The binder covers a face of Cupin, a protein from Lysobacter, where strand residues meet several loops. Acidic side chains are scattered across this surface, with greasy and aromatic ones between them. The binder is a nanobody, a single antibody domain that makes contact through three variable loops (CDR1, CDR2 and CDR3) and part of its framework. Every complex and every binding outcome described here was computed by modelling, not measured in a laboratory.

Target sequence: MSATVLRGAGYTAERAWGSTVVATFGDIEASVHWTDAGYPWHVNDGDELFVVLAGTVDMHWRRPGDPVQVATLEAGDLWSGKAGIEHRAVPRGQARVLVMETPFADTLVDAG

Starting binder sequence: EVQLVESGGGLVQAGGSLRLSCVASGITDINSVMAWYRQPPGNERDWVATIRLDRTKYADSVKGRFTVSRDNAKNTLYLQMNSLEPEDTATYYCWDKGYPIWGQGTLVTVSS

Folding the sequences together gives this model.
Amino acid sequence: MSATVLRGAGYTAERAWGSTVVATFGDIEASVHWTDAGYPWHVNDGDELFVVLAGTVDMHWRRPGDPVQVATLEAGDLWSGKAGIEHRAVPRGQARVLVMETPFADTLVDAG
Amino acid sequence: EVQLVESGGGLVQAGGSLRLSCVASGITDINSVMAWYRQPPGNERDWVATIRLDRTKYADSVKGRFTVSRDNAKNTLYLQMNSLEPEDTATYYCWDKGYPIWGQGTLVTVSS
Repeated sequence: MSATVLRGAGYTAERAWGSTVVATFGDIEASVHWTDAGYPWHVNDGDELFVVLAGTVDMHWRRPGDPVQVATLEAGDLWSGKAGIEHRAVPRGQARVLVMETPFADTLVDAG
Repeated sequence: EVQLVESGGGLVQAGGSLRLSCVASGITDINSVMAWYRQPPGNERDWVATIRLDRTKYADSVKGRFTVSRDNAKNTLYLQMNSLEPEDTATYYCWDKGYPIWGQGTLVTVSS
């Protein structure tokens, strides 16, 4: 029987998108990430919840073949992506985010 | 610094087998998601297989023919390719999700 506190807004890692798992719900992991660099375009065959804990993140997403959409996310904002939505998160400076997803199902989309 | 070096590519006849290796150097998280991708001549890079710990997932086109595995003591990712077809001709790349880092690739040519 245990509980822990992670101060997500102050989380740091050795590299961009470095993370720590804070909870597991079946096959879904909840992890806190630190980043100062954009993540490559990718797609998940499951749903994803992306929550900004600190900083600002420009979230880019598209259905395959459609124009890219963009939203600027601030602390407290959530992005909810359905399976099959291609996306790419780009922080402005440093950001900390909570991600809930099935991490094994994640696949890079080579747009280059 | 993390670097990925693929090897084991070559010329093989249809129906043959090859085993590719990807040696990771530097600090590598054994819990990371690693994957194989391939780029056929004149085409985009396609996903082949993913591994995390003891779980694996394969593209439909390679299921039953390819096996991904990982030797954490050697920091090496493997792709065993059996029953090769001309359509498997491509440059094969390994990828580590924790770094958006690609190796230089290893060329596999399958002749009919």

Residues are numbered sequentially along each chain. In the starting model, three basic binder residues faced target acids: R52 paired with E29, K57 with D45, and K97 with both E101 and D106. R45 in the framework paired with D110. Binder residues T50, R52, R55 and K57 surrounded the target's F104, while Y37, W95 and W102 lay against L108. Each round below altered the working design, meaning the best design so far.

## Round 1: G98Q

The mutation G98Q, in CDR3, was predicted to boost binding, and it became the working design. G98 had only grazed the target's A16. With Q98, the binder's backbone at this position formed hydrogen bonds with S19, one of them backbone to backbone. The framework residue R45 also gained a backbone hydrogen bond with G112, while Y99 lost its contact with R15. The added hydrogen bonds probably outweighed that loss, though the contacts show no role for the glutamine side chain itself.

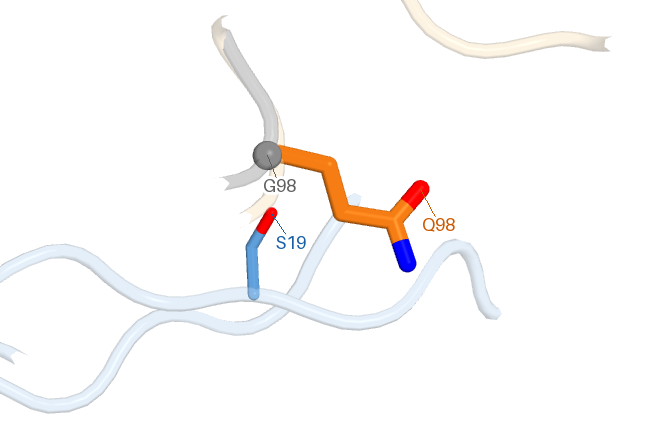
G98Q beside target residue S19, with the old binder laid onto the new pose; the old side chain is gray, the new one orange and the target's residues blue. These views use one predicted model apiece and draw its polar contacts as dashes; the text follows the consensus of the predictions, so the two can differ.

## Round 2: K57H/I101V

This round joined K57H in CDR2 to I101V in CDR3. The modelled interaction became far weaker, so the working design stayed as it was. K57 had formed a salt bridge with the target's D45 and lain against F104; I101 had touched R15. The variant's model was too uncertain to show what replaced these contacts. Histidine is shorter than lysine and mostly uncharged at neutral pH, so it was probably a poorer partner for D45, but the pair cannot be separated here.

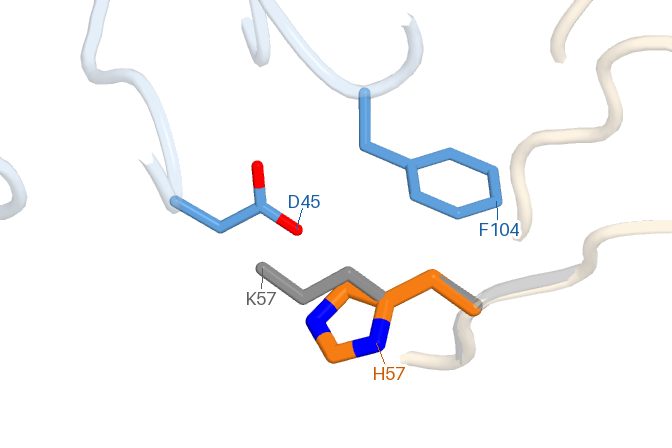
K57H near target residues D45 and F104, with the variant laid onto the earlier design's pose.

## Round 3: R55P/Q98S

R55P in CDR2 was tried together with Q98S in CDR3. Predicted binding was far weaker, and the mutations were not kept. In the working design, R55 made a salt bridge with the target's D27 and covered part of F104, while the backbone at Q98 held S19. No dependable contacts could be read for either replacement. Proline carries no charge to offer D27, which may have contributed, but the share due to Q98S is unknown.

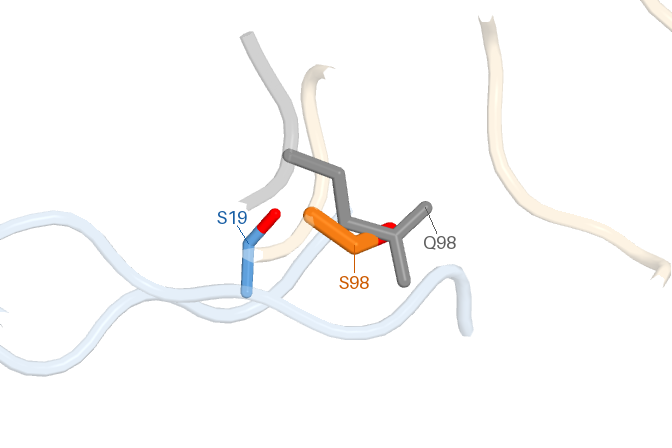
Q98S near target residue S19.

## Round 4: R55Y

R55Y tested the same CDR2 position alone, and it was expected to hurt binding. The working design did not change. Y55 lay against D27 and P103, giving up both the salt bridge with D27 and the contact with F104. The whole pose shifted too: Y37 moved its hydrogen bond from the backbone of L108 to that of D106 and left A111, while W47 reached A105. Tyrosine is large enough to make contact but has no positive charge to pair with D27, a likely part of the cost.

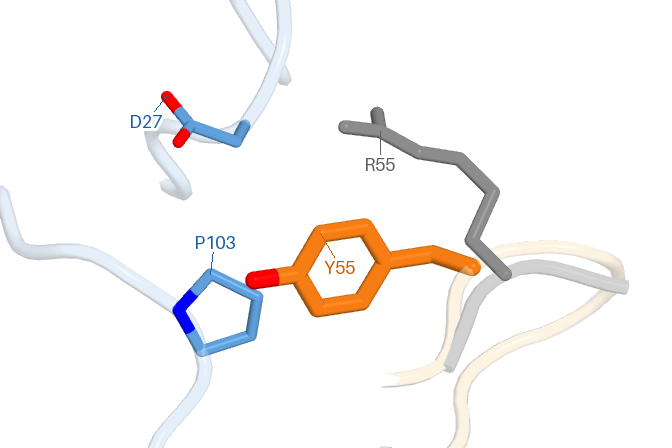
R55Y near target residues D27 and P103, with the old binder laid onto the new pose.

## Round 5: V33L/I51V

V33L in CDR1 and I51V in CDR2 together left predicted binding about the same, so neither was carried forward. Residue 33 made only slight contact with the target's P103 and A105, before and after. Residue 51 had no steady contact in either model. One backbone hydrogen bond from Q98 to S19 disappeared, without a clear effect. Both mutations exchanged one greasy side chain for another of similar size, which probably explains the small change.

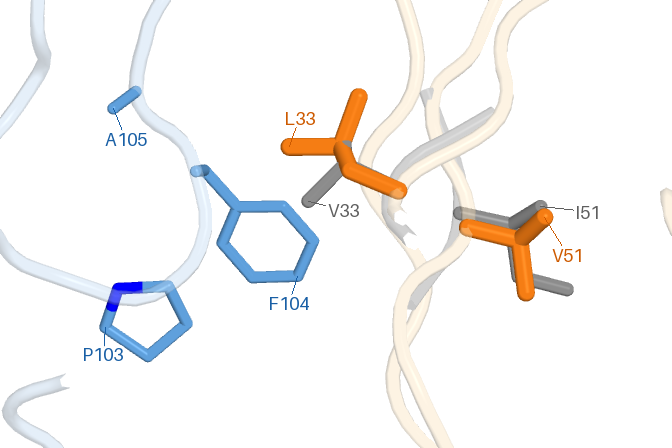
V33L and I51V near target residues P103, F104 and A105.

## Round 6: R55I/K97E

R55I in CDR2 was combined with K97E in CDR3, and the modelled interface deteriorated. The working design was retained. I55 still touched F104 but could not form the salt bridge with D27. K97 had paired with the target's E101 and D106; E97 instead placed a negative charge close to both. T50 also lost F104, and Q98 lost a backbone hydrogen bond to S19. Missing attraction at one site and repulsion at the other both fit the result, though their shares cannot be told apart.

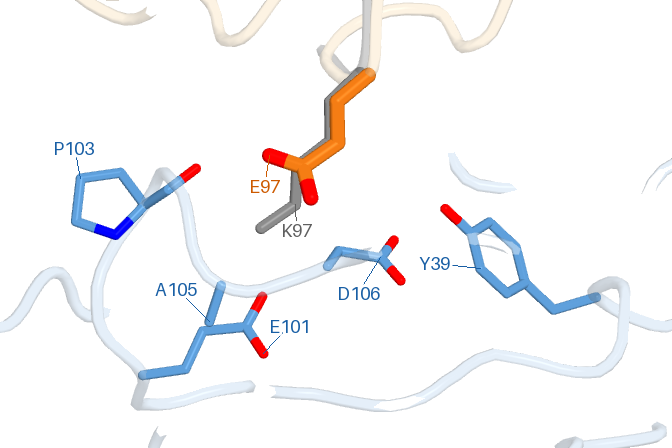
K97E near target residues Y39, E101, P103, A105 and D106.

## Round 7: P100K

With P100K, in CDR3, predicted binding was far weaker, and proline stayed in the working design. P100 had rested against the target's W17. The lysine model gave no trustworthy view of the new contacts. A long, charged side chain may suit the place beside W17 less well than compact, uncharged proline, but the model cannot confirm it.

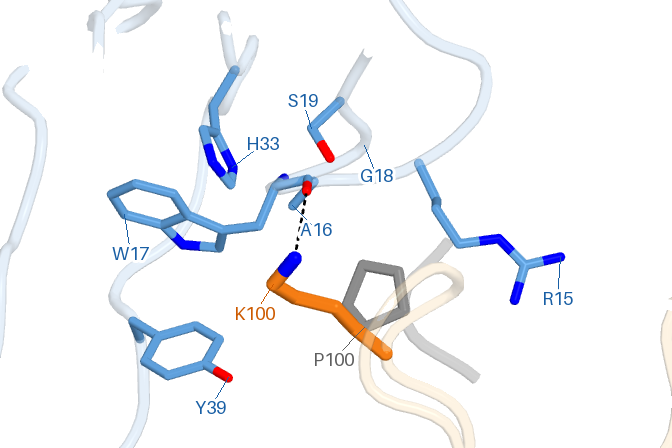
P100K near target residues R15, A16, W17, G18, S19, H33 and Y39.

## Round 8: V33R/R52Y

V33R in CDR1 and R52Y in CDR2 were predicted to boost binding as a pair, and both entered the working design. V33 had scarcely met the target. R33 formed a salt bridge with E101, hydrogen bonds to the backbone of T102 and P103, and contact with A105. Y52 replaced R52's salt bridge to E29 with a hydrogen bond, while still lying against E29 and P103. R55 gained contact with P103, but K57 lost its salt bridge with D45. The new charge pairing at R33 is a plausible source of the gain, although R52Y was not tested alone.

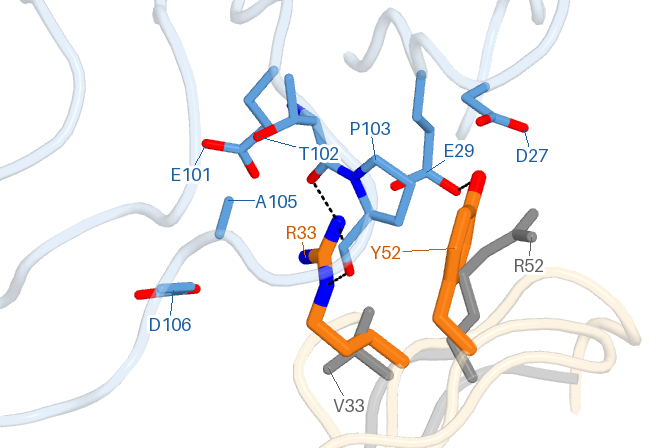
V33R and R52Y near target residues D27, E29, E101, T102, P103, A105 and D106.

## Round 9: T50V/Q98E

T50V in CDR2 was paired with Q98E in CDR3. The modelled interaction became far weaker, and the working design stood. T50 had touched F104, and the backbone at Q98 had bonded with S19. Neither new residue could be placed reliably, so the contacts do not explain the drop or show which mutation caused it.

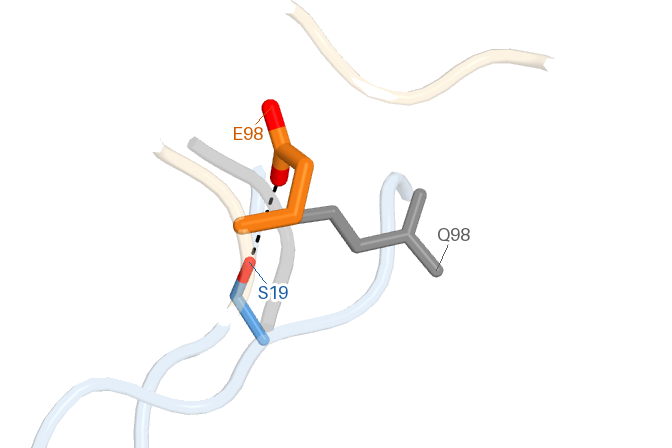
Q98E near target residue S19.

## Round 10: N31E/K57E

N31E in CDR1 and K57E in CDR2 were together expected to hurt binding badly, and they were dropped. N31 had made slight contact with the target's E29; E31 made none that was steady. E57 kept the contact with F104. Elsewhere, Y37 lost its hydrogen bond and packing at L108, and W47 left T107. Both mutations added negative charge near target acids, E29 and D45, so repulsion is a reasonable inference.

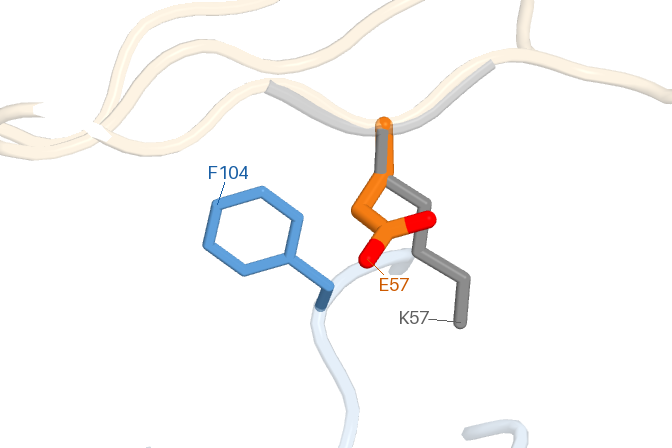
K57E near target residue F104, with the old binder laid onto the new pose.

## Round 11: D29N/I101V

D29N in CDR1 and I101V in CDR3 left predicted binding essentially unchanged, and the working design was kept. Residue 29 had no steady target contact in either form. V101 settled against R15, which I101 had only brushed, and the backbone of V2 gained a hydrogen bond to R15. Valine and isoleucine are similar in size and greasiness, which fits the mild result. It also hints that I101V was not the main problem in Round 2, although the surrounding design had since changed.

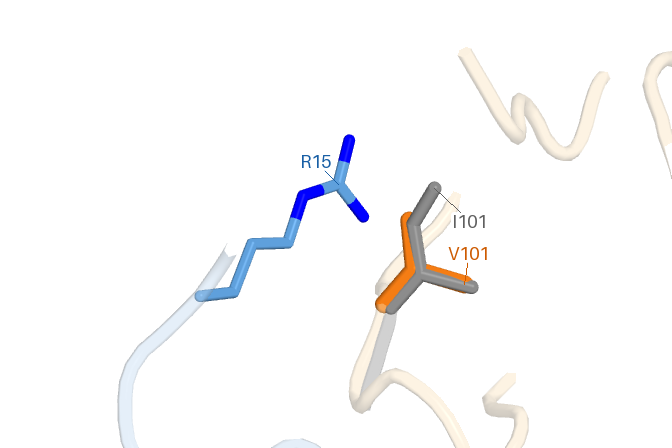
I101V near target residue R15.

## Round 12: N31S/S32R

The neighbouring CDR1 mutations N31S and S32R made the modelled interaction stronger, and both joined the working design. S31 had no steady contact, and S32 had made none before. R32, however, formed a salt bridge with the target's E29 and lay against V21 and E29. Y52 also reached F104, and I101 met R15. A positive charge facing E29 probably helped, though the two mutations were not separated.

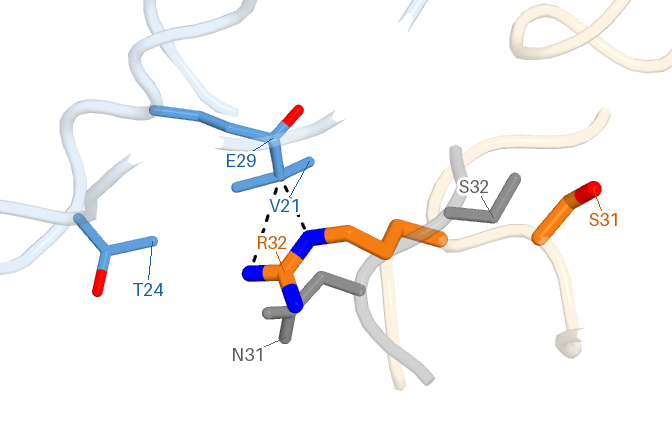
S32R and N31S near target residues V21, T24 and E29.

## Round 13: T56P

T56P, in CDR2, produced no meaningful change in predicted binding, so the working design kept T56. Threonine and proline each made only marginal contact with the target's F104. R55 lost its contact with F104, yet the prediction hardly moved. Position 56 seems to contribute little directly.

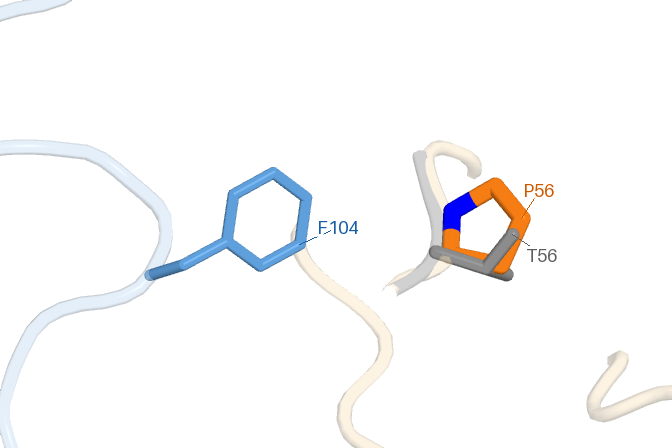
T56P near target residue F104.

## Round 14: K97P/Y99L

K97P and Y99L, both in CDR3, improved the modelled interface together and became part of the working design. K97 gave up salt bridges with E101 and D106, and P97 only skimmed W17, Y39 and D106. Y99 had made light contact with R15 and its neighbours; at L99, the binder's backbone formed a hydrogen bond to R15. Meanwhile R33 added a salt bridge with E29, and K57 regained one with D45. R32 lost V21, and Y52 lost F104. The new salt bridges may have offset those lost by K97, but neither mutation can be credited alone.

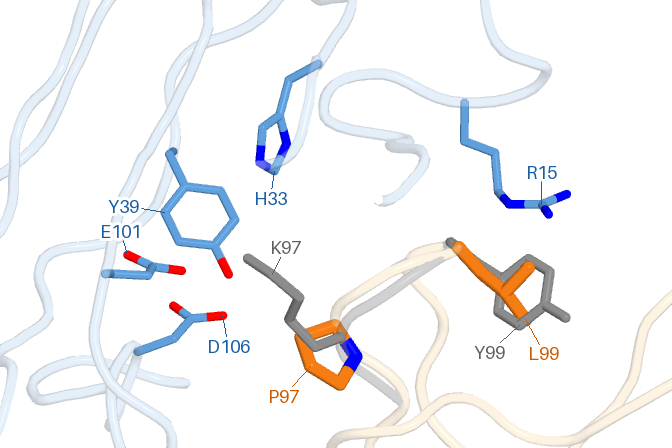
K97P and Y99L near target residues R15, H33, Y39, E101 and D106.

## Round 15: Y52S/K57S

Two CDR2 mutations, Y52S and K57S, were predicted to diminish binding severely, and the working design was left intact. S52 kept the hydrogen bond to E29 but lost the broader contact with E29 and P103. S57 still touched F104 but not D45. R33 lost its hydrogen bond to the backbone of T102, and Y37 shifted from L108's backbone to D106's. Serine is small and uncharged, so it probably could not replace the tyrosine's surface or the lysine's charge.

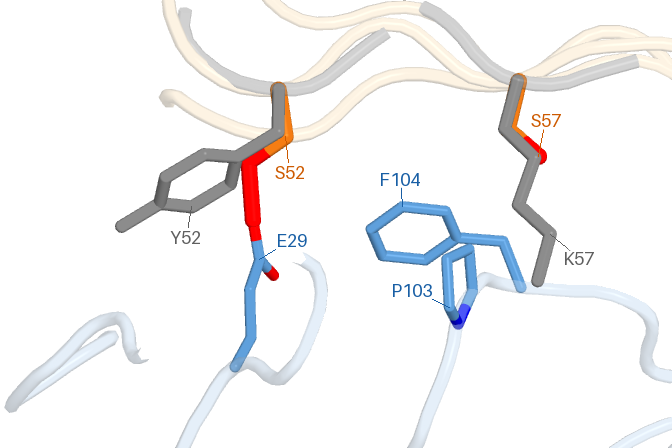
Y52S and K57S near target residues E29, P103 and F104, with the old binder laid onto the new pose.

## Round 16: R55K/P100D

R55K in CDR2 was joined to P100D in CDR3. Predicted binding was far weaker, and neither mutation was kept. R55 had paired with D27 and lain against P103 and F104, while P100 had covered part of W17. The variant's contacts could not be read with confidence. Lysine keeps the positive charge, so loss of charge at position 55 cannot be the explanation. P100D may have carried much of the cost, since P100K alone also fared very poorly.

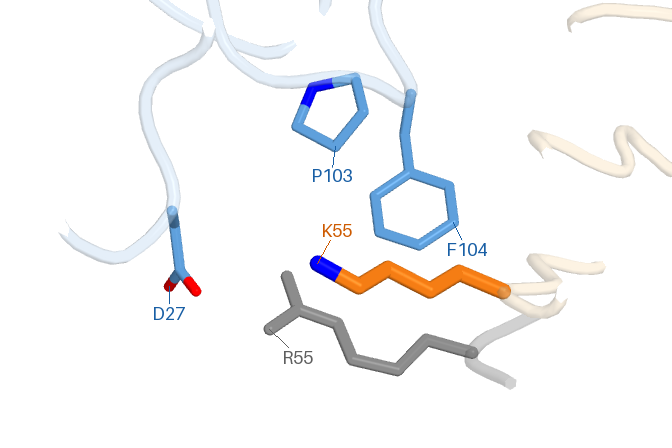
R55K near target residues D27, P103 and F104.

## The final design and what this target wants

The overall best was the design from Round 14, carrying G98Q, V33R/R52Y, N31S/S32R and K97P/Y99L. Its predicted binding was far stronger than that of the start.

Final binder sequence: EVQLVESGGGLVQAGGSLRLSCVASGITDISRRMAWYRQPPGNERDWVATIYLDRTKYADSVKGRFTVSRDNAKNTLYLQMNSLEPEDTATYYCWDPQLPIWGQGTLVTVSS

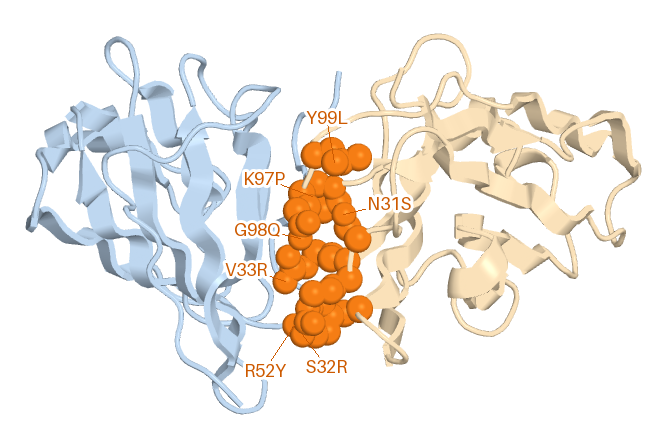
The whole final complex, with the target pale blue, the binder pale orange and the side chains that differ from the start shown as orange spheres.

The predictions favor positive charge where the binder meets the target's acids. R32 and R33 in CDR1 face E29 and E101, R55 faces D27, and K57 faces D45. At position 55, tyrosine alone was predicted to be worse, and proline, isoleucine and lysine fared poorly in combinations. At 57, histidine, glutamate and serine all appeared in much weaker pairs. Arginine and lysine are therefore the safer choices, though only R55Y was tested alone.

Size and shape matter as well. Y52 offers E29 a hydrogen bond and a broad surface, and P100 sits beside W17, where lysine was strongly disfavored. T50 touches F104, Y37 and W102 cover L108 and A111, and W95 also meets L108. At 98, glutamine was favored over glycine, with the backbone there bonding to S19; serine and glutamate appeared only in failed pairs, so the warning against them is weaker.

Added negative charge near E29, D45, E101 or D106 is best avoided. Yet not every acid needs its own partner: K97 was replaced by proline, alongside Y99L, in a design predicted to be better. Positions 51, 56 and 101 tolerated modest changes, so they look less promising places to seek large gains.